Side-chain edits at the interface between a nanobody and ribosomal protein eS17

The starting design is a 119-residue nanobody that sits against a helix and a neighbouring loop of small ribosomal subunit protein eS17, mainly through its second complementarity-determining region (CDR2). All structures and changes in binding described here are computed, not measured. Residues are numbered sequentially along each chain, without an antibody numbering scheme.

Target sequence: MGIKPTYIKKIGIELLEFHEEKFTNDFDENKKAVASATNVPSKRVRNRVAGYITRKINTGKFKK

Starting binder sequence: DVQLVESGGGLVQAGGSLRLSCAASGFALSEYAIYWGRQAPGKGREWVSGILSVGEFTAYASSVKGRFTISRDNAKNTLYLQMNNLKPEDTALYYCARRDDRNDDDYYWGQGTQVTVSS

Computed backbone of the complex, before any changes:
């Protein structure tokens, strides 16, 4: 069974609240930033969180 | 009323340890991402460490990773920062903060606790 989308979203939003300056519009950079910044244990979760963050930045929907 | 009260600061020799506490009231600590920040004299505020509301996930600034450990005790509604191997550059006013979800531009801040590390 999969990880719920709201779980991924909540992690991504909270990381942006902590470290907006460490994230970019580049998915590969954001994968590394999530991995280095947090102790999130699953590569799958880290990649999905990075994808969410990248999308949020690219669409301009995250304030600041 | 949302309130954050920091304690545990003091004067310590380089290489020493301190544990800071942030007592929260008016909200459940487990429901929000909470972080520690610090401000050295004459400098801007620096983000230090945070703990997510989801799971036990934590984040650290590179300057403190491996030396500082953030944790929370939901029963006491208290956030902690264990600081080991302290350096003079860690000298700052340390405060905890939570985002104001009614106004995305605002945070609830404590008044802070002073940490001074002598060489």
């Amino acid at each position: 069974m999969g990880i719920k989308p709201t779980y991924i979203k909540k992690i991504g939003i909270e990381l942006l609240e902590f470290h907006e300056e460490k994230f970019t519009n580049d998915f590969d950079e954001n994968k590394k930033a999530v991995a280095s910044a947090t102790n999130v244990p699953s590569k799958r979760v880290r990649n999905r969180v990075a994808g969410y963050i990248t999308r949020k930045i690219n669409t301009g929907k995250f304030k600041k | 009323d949302v309130q954050l009260v920091e304690s545990g600061g003091g004067l310590v020799q380089a290489g020493g340890s301190l544990r800071l506490s942030c007592a929260a009231s008016g909200f459940a600590l487990s429901e929000y991402a909470i972080y520690w920040g610090r401000q050295a004299p004459g400098k801007g505020r620096e983000w230090v460490s945070g703990i997510l509301s989801v799971g036990e996930f934590t984040a650290y600034a590179s300057s403190v990773k491996g030396r500082f450990t953030i944790s929370r005790d939901n029963a006491k509604n208290t956030l902690y920062l264990q600081m080991n191997n302290l350096k003079p550059e860690d000298t700052a006013l340390y405060y905890c903060a939570r985002r104001d979800d009614r106004n995305d531009d605002d945070y609830y801040w404590g008044q802070g606790t002073q940490v001074t590390v002598s060489s």

In CDR2, Leu52, Val54 and Phe57 gather around target Ile11, while Ser53 hydrogen-bonds to target Glu14 and Thr58 to Asn39 in the target loop. Binder Ala33 and Tyr35 of CDR1 join framework Trp47 against target Phe18, and Arg99 of CDR3 forms a salt bridge with target Glu17. This design is the initial running best, and each round edits whichever design then holds that place.

Carrying A33S/G55L, the binder of round 1 is predicted to bind less well than the running best. Binder Ala33 had rested against target Glu14 and Phe18, whereas Gly55 had no lasting contact. Serine brings a hydroxyl to a partly nonpolar site and leucine restricts a flexible backbone, but the variant cannot be placed reliably, so neither explanation is established.

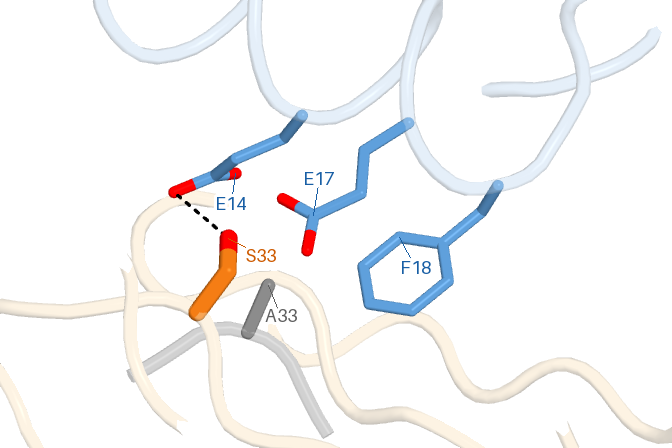
The A33S edit beside target Glu14, Glu17 and Phe18, with the old side chain in gray, the new one in orange and target residues in blue. Only one of the repeated predictions is pictured each time, with dashes for its possible hydrogen bonds; the discussion ignores those that don't recur across predictions.

In round 2, the T58N/A59W variant's predicted binding underperforms the running best. Binder Thr58 had made hydrogen bonds with target Asn39, and Ala59 had grazed target Phe18, Ala37 and Thr38. Tryptophan may be too large for that space, although no dependable arrangement of the complex emerges to show it.

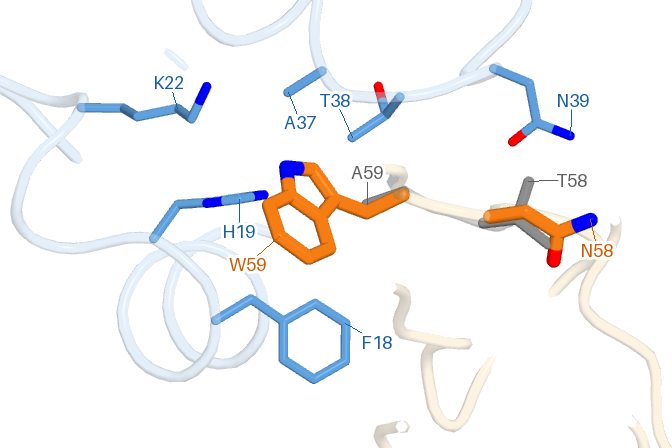
T58N/A59W laid onto the earlier design's pose, near target Phe18, Ala37, Thr38 and Asn39.

According to the model, T58H/D105W likely diminishes binding in round 3. The binder again gives up the threonine bonded to target Asn39, and a large ring replaces an aspartate that had brushed target Lys63 and Lys64. Either change could cost a polar interaction, but the new contacts are uncertain.

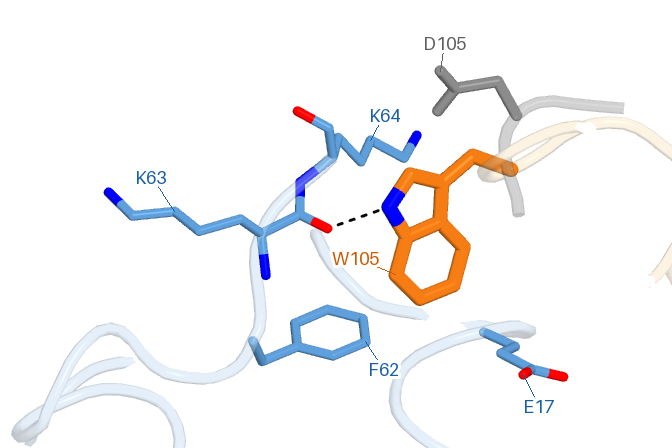
The D105W edit with target Glu17, Phe62, Lys63 and Lys64.

Round 4 examines S53A/R99G, and computed binding is diminished. Alanine lacks the hydroxyl that binder Ser53 offered to target Glu14, and glycine cannot replace the salt bridge from Arg99 to target Glu17. The variant has no well-defined placement, plausibly because both acidic residues lose a partner at once.

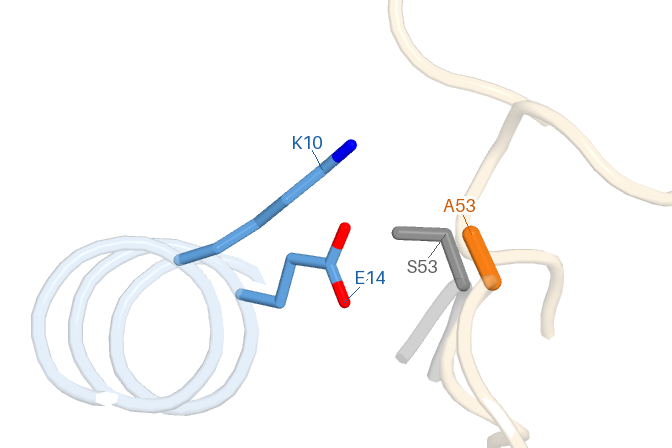
S53A laid onto the earlier design's pose, beside target Lys10 and Glu14.

The binder of round 5 carries D105L and roughly matches the running best in predicted binding. Leucine lies against target Lys64, where aspartate had only skimmed Lys63 and Lys64. The added packing may merely offset a lost charge attraction, and the edit is not kept.

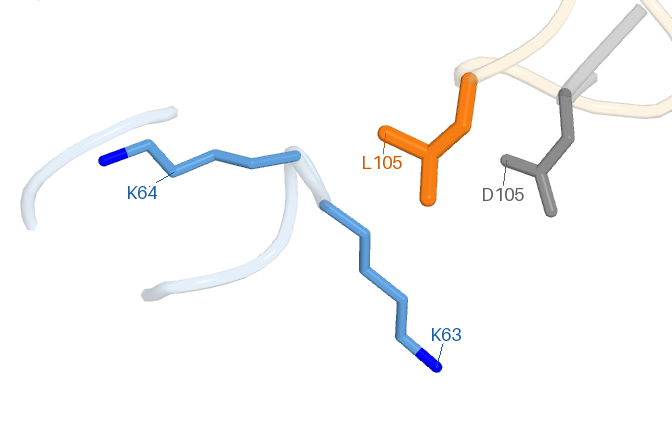
The D105L edit next to target Lys63 and Lys64.

Carrying A28S/F57I in round 6, the binder is improved in predicted binding, and both edits enter the running best. Binder Ile57 retains the contacts of phenylalanine with target Ile11 and Val40 but gives up Pro41. Position 28 makes no steady contact before or after. A compact, branched side chain may fit this hydrophobic patch more easily, although the two edits are not tested separately.

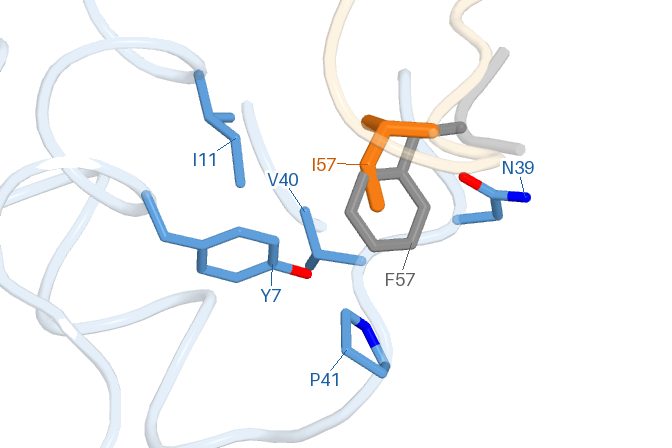
The F57I edit among target Tyr7, Ile11, Asn39, Val40 and Pro41.

In round 7, the A33Y/I51L variant's modelled binding falls below the running best. Binder Tyr33 meets the same target residues as alanine, Glu14 and Phe18, while Leu51 loses the faint contact that isoleucine had with Phe18. The much larger ring gains no new partner and may crowd the site, but the contacts alone do not explain the decline.

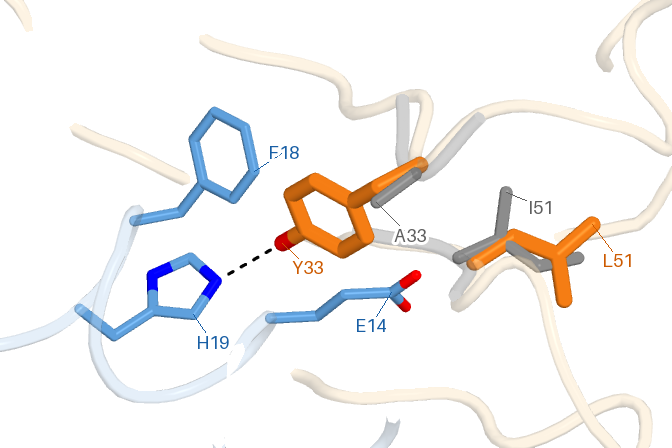
A33Y/I51L beside target Glu14, Phe18 and His19.

By the model's account, I34S/R99W in round 8 likely diminishes binding greatly. Tryptophan removes the binder's positive charge beside target Glu17. Binder Ile34 had hardly reached target Phe18, and because this position usually faces into a nanobody's core, serine could weaken the support for CDR1. Both readings are tentative, as the variant's position is unresolved.

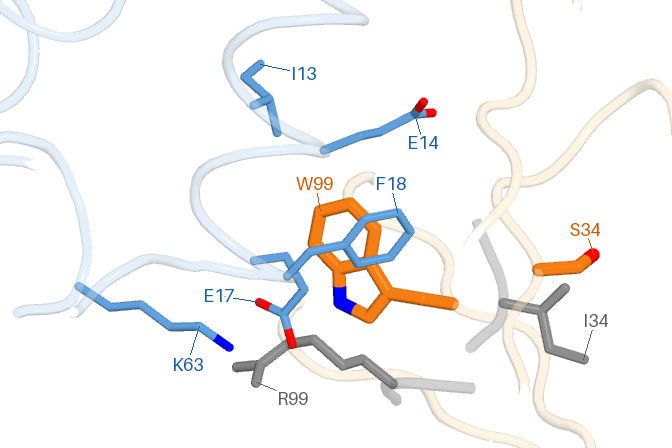
I34S/R99W with target Ile13, Glu14, Glu17 and Phe18.

Round 9 examines D104P/D105G, and predicted binding is enhanced, so the pair is carried forward. Neither binder aspartate held a steady contact in the running best. Now Pro104 lightly touches target Glu17, and Gly105 grazes target Glu17 and Lys64. Such faint contacts explain little. Removing negative charge near Glu17 may help, as may reshaping CDR3 with a proline and glycine pair, which often favors a turn.

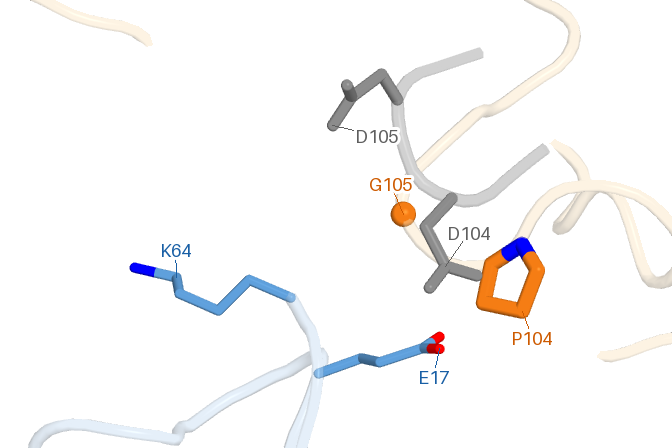
D104P/D105G near target Glu17 and Lys64, with the old binder laid onto the new pose.

The binder of round 10 carries L52R/R99Y and falls far short of the running best in computed binding. Binder Leu52 had nestled against target Ile11, Glu14 and Leu15, a largely hydrophobic surface on which arginine would be costly to bury. Tyrosine at 99 also forfeits the salt bridge to target Glu17. No trustworthy structure is obtained to distinguish these effects.

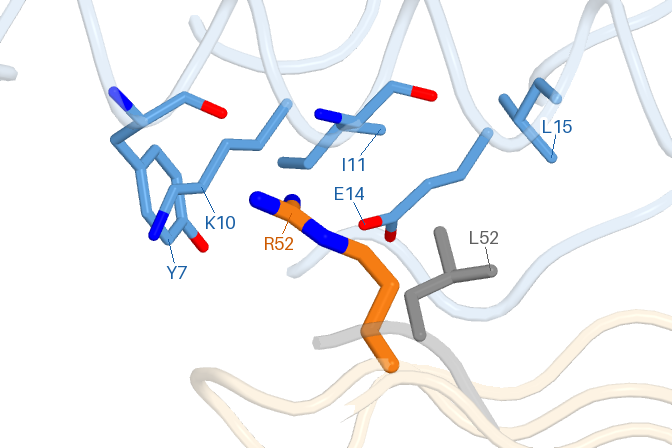
L52R laid onto the earlier design's pose, near target Ile11, Glu14 and Leu15.

Carrying A33K/V54Y in round 11, the binder is severely impaired in predicted binding. Binder Lys33 gains a salt bridge to target Glu14, and Tyr54 a hydrogen bond to target Lys10. However, the packing of valine against target Tyr7 and Ile11 disappears, as does that of binder Ala59 against target Phe18. The new polar bonds apparently do not repay the lost hydrophobic fit.

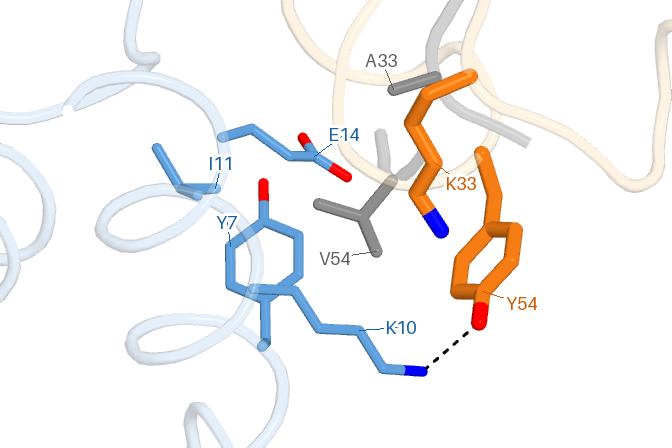
A33K/V54Y with target Tyr7, Lys10, Ile11 and Glu14.

In round 12, the A33D/G50Y variant's modelled binding underperforms the running best by a wide margin. Binder Asp33 pairs with target Lys10 but lies close to the like charge of Glu14. Tyr50 spreads over target Glu14, Phe18 and His19, where glycine had only grazed Phe18. Target Glu14 trades its bonds to binder Ser53 for Tyr35 and Arg99, and binder Leu52 leaves target Leu15. Repulsion and added bulk probably disturb the centre of the interface.

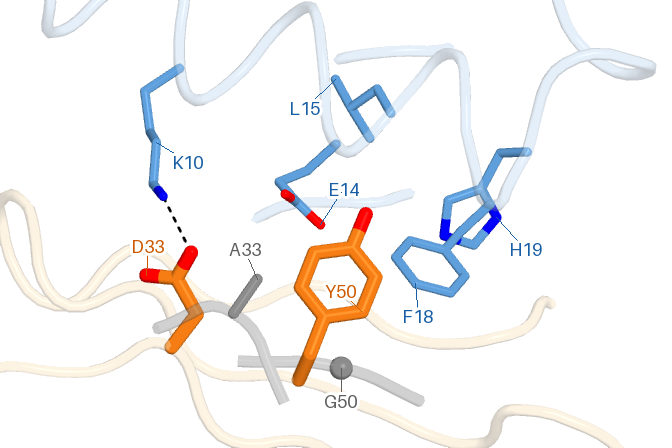
A33D/G50Y among target Lys10, Glu14, Leu15, Phe18 and His19.

According to the model, T58L likely enhances binding in round 13, and it joins the running best. Binder position 58 surrenders its hydrogen bonds to target Asn39 and instead rests on target Phe18. The binder shifts, so that Ile57 leaves target Ile11 and Val40 and pairs its backbone with that of Asn39. Binder Glu56 releases Asn39 to lie against target Tyr7 and hydrogen-bond with it. The gain belongs to this single edit, and probably arises because leucine covers an aromatic surface while its neighbour takes over the bonding to the loop.

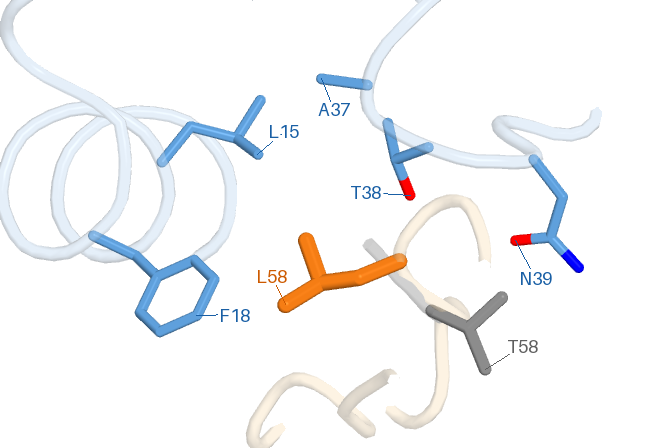
The T58L edit with target Leu15, Phe18, Ala37, Thr38 and Asn39.

Round 14 examines G55L alone, and predicted binding is diminished. Binder Leu55 reaches target Ile3 and Tyr7, where glycine had no stable partner, and the binder moves again. Its Ile57 settles on target Ile11, Thr38 and Val40 but loses the backbone pairing with Asn39, and its Glu56 parts from target Tyr7. The displaced interactions seem to be worth more than the added hydrophobic contact.

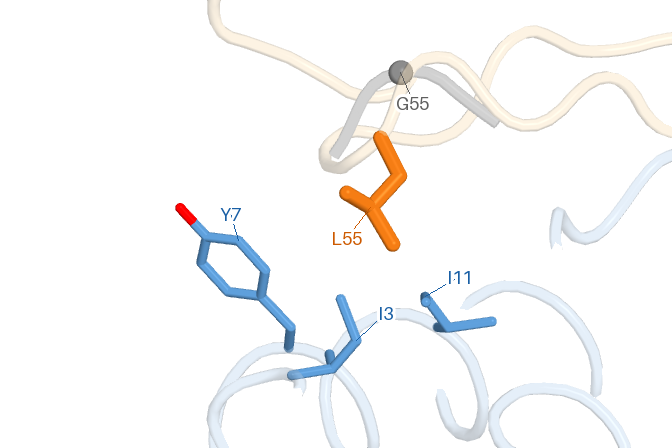
The G55L edit beside target Ile3, Tyr7 and Ile11.

The binder of round 15 carries E56F/I57K and is expected to bind far less well than the running best. Binder Phe56 lies on target Ile11, Val40 and Pro41, abandoning the hydrogen bond and packing that glutamate had with Tyr7. Lys57 preserves the backbone bonds to target Thr38 and Asn39. Nearby, binder Leu52 loses target Ile11 and Val54 loses target Lys10, which meets binder Glu31 and Ser53 instead. An intact backbone pairing thus appears insufficient without suitable side chains around it.

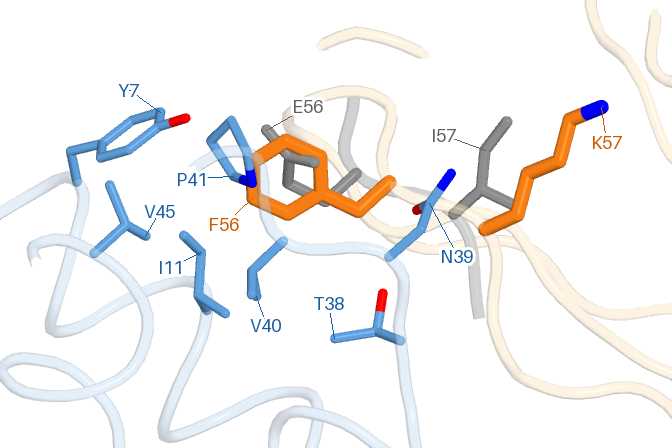
E56F/I57K with target Tyr7, Ile11 and the loop from Thr38 to Pro41.

Carrying A33N/E56R in round 16, the binder is greatly impaired in computed binding. Binder Ala33 had fitted against target Glu14, and Glu56 against target Tyr7 and Ile11. Asparagine adds polar bulk at the first site, and arginine cannot accept a hydrogen bond from tyrosine as glutamate can. Where this variant sits remains unclear, so either could be responsible.

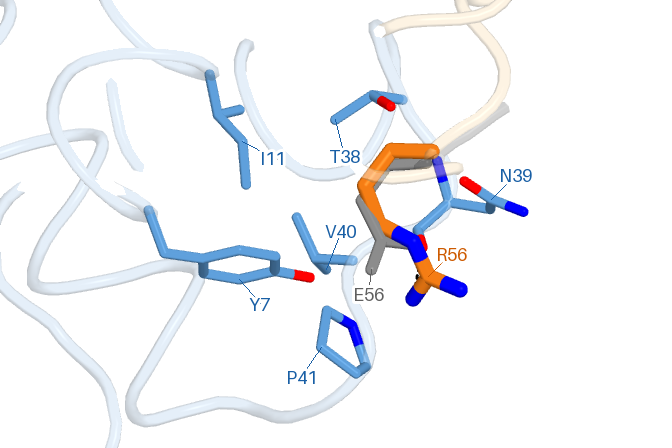
The E56R edit near target Tyr7, Ile11, Asn39 and Val40.

In round 17, the I57Q/L58D variant's predicted binding lies far below the running best. Binder Ile57 had held target Thr38 and Asn39 through backbone bonds, which glutamine could in principle retain. Aspartate, however, puts a charge where Leu58 covered target Phe18. That is a plausible cost, although the edits are paired and yield no reliable geometry.

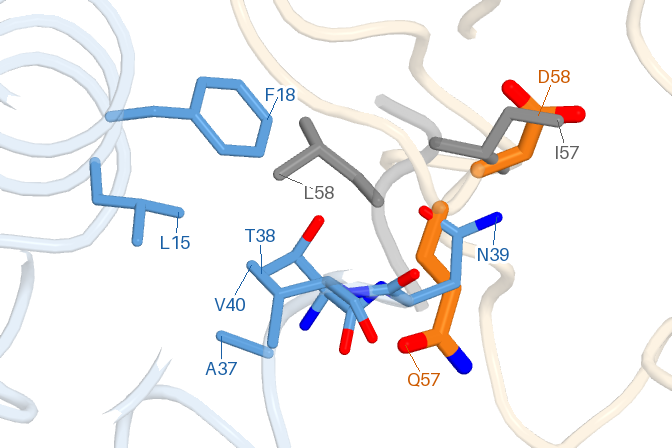
I57Q/L58D laid onto the earlier design's pose, near target Phe18, Thr38 and Asn39.

By the model's account, E56G/N103E in round 18 likely weakens binding sharply. Glycine removes the binder side chain that engaged target Tyr7 and Ile11, leaving only glancing contact with target Thr38, Asn39 and Val40. Binder position 103 has no persistent contact in either form, and Gly105 gains a backbone bond to target Lys64. The loss at 56 is the more visible explanation, though the added charge in CDR3 may contribute.

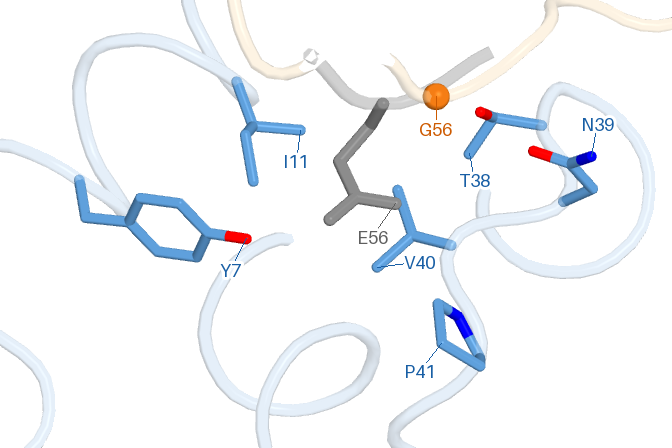
The E56G edit with target Tyr7, Ile11, Thr38, Asn39 and Val40.

The best design overall is that of round 13, which carries A28S/F57I/T58L/D104P/D105G. It is predicted to bind far better than the starting design, and its interface is modelled with moderate confidence.

Final binder sequence: DVQLVESGGGLVQAGGSLRLSCAASGFSLSEYAIYWGRQAPGKGREWVSGILSVGEILAYASSVKGRFTISRDNAKNTLYLQMNNLKPEDTALYYCARRDDRNPGDYYWGQGTQVTVSS

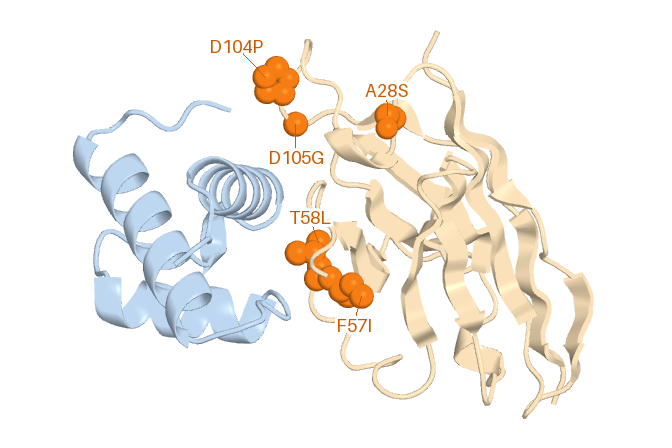
The whole final complex, with the target in pale blue, the binder in pale orange and the side chains that differ from the start as orange spheres.

Against this target, the predictions favor a binder that covers the hydrophobic face of the helix and supplies partners for its polar groups. Binder Leu52 and Val54 provide modest aliphatic side chains around target Ile11, while Tyr35, Trp47 and Leu58 surround target Phe18. Leucine at 58 is the one improvement isolated by a single edit. The preferred polar partners are binder Ser53 for target Glu14, Arg99 for target Glu17 and Glu56 for target Tyr7, although each was replaced only alongside another edit. The target loop is held through the backbone, by binder Ile57 at Thr38 and Asn39 and by binder Ala59 at Ala37. In CDR3, proline and glycine together are favored over the aspartates at 104 and 105, with Pro104 ending up against target Lys64.

The predictions also favor keeping binder Ala33 and Gly55 small, since every variant that enlarges either fares worse, though position 33 is never edited alone. They disfavor variants that put charge at the hydrophobic positions 52 and 58, place large rings at 50, 54 or 59, or remove Glu56 or Arg99. An added salt bridge or hydrophobic contact is not expected to help merely by being there, and should be weighed against the interactions it displaces.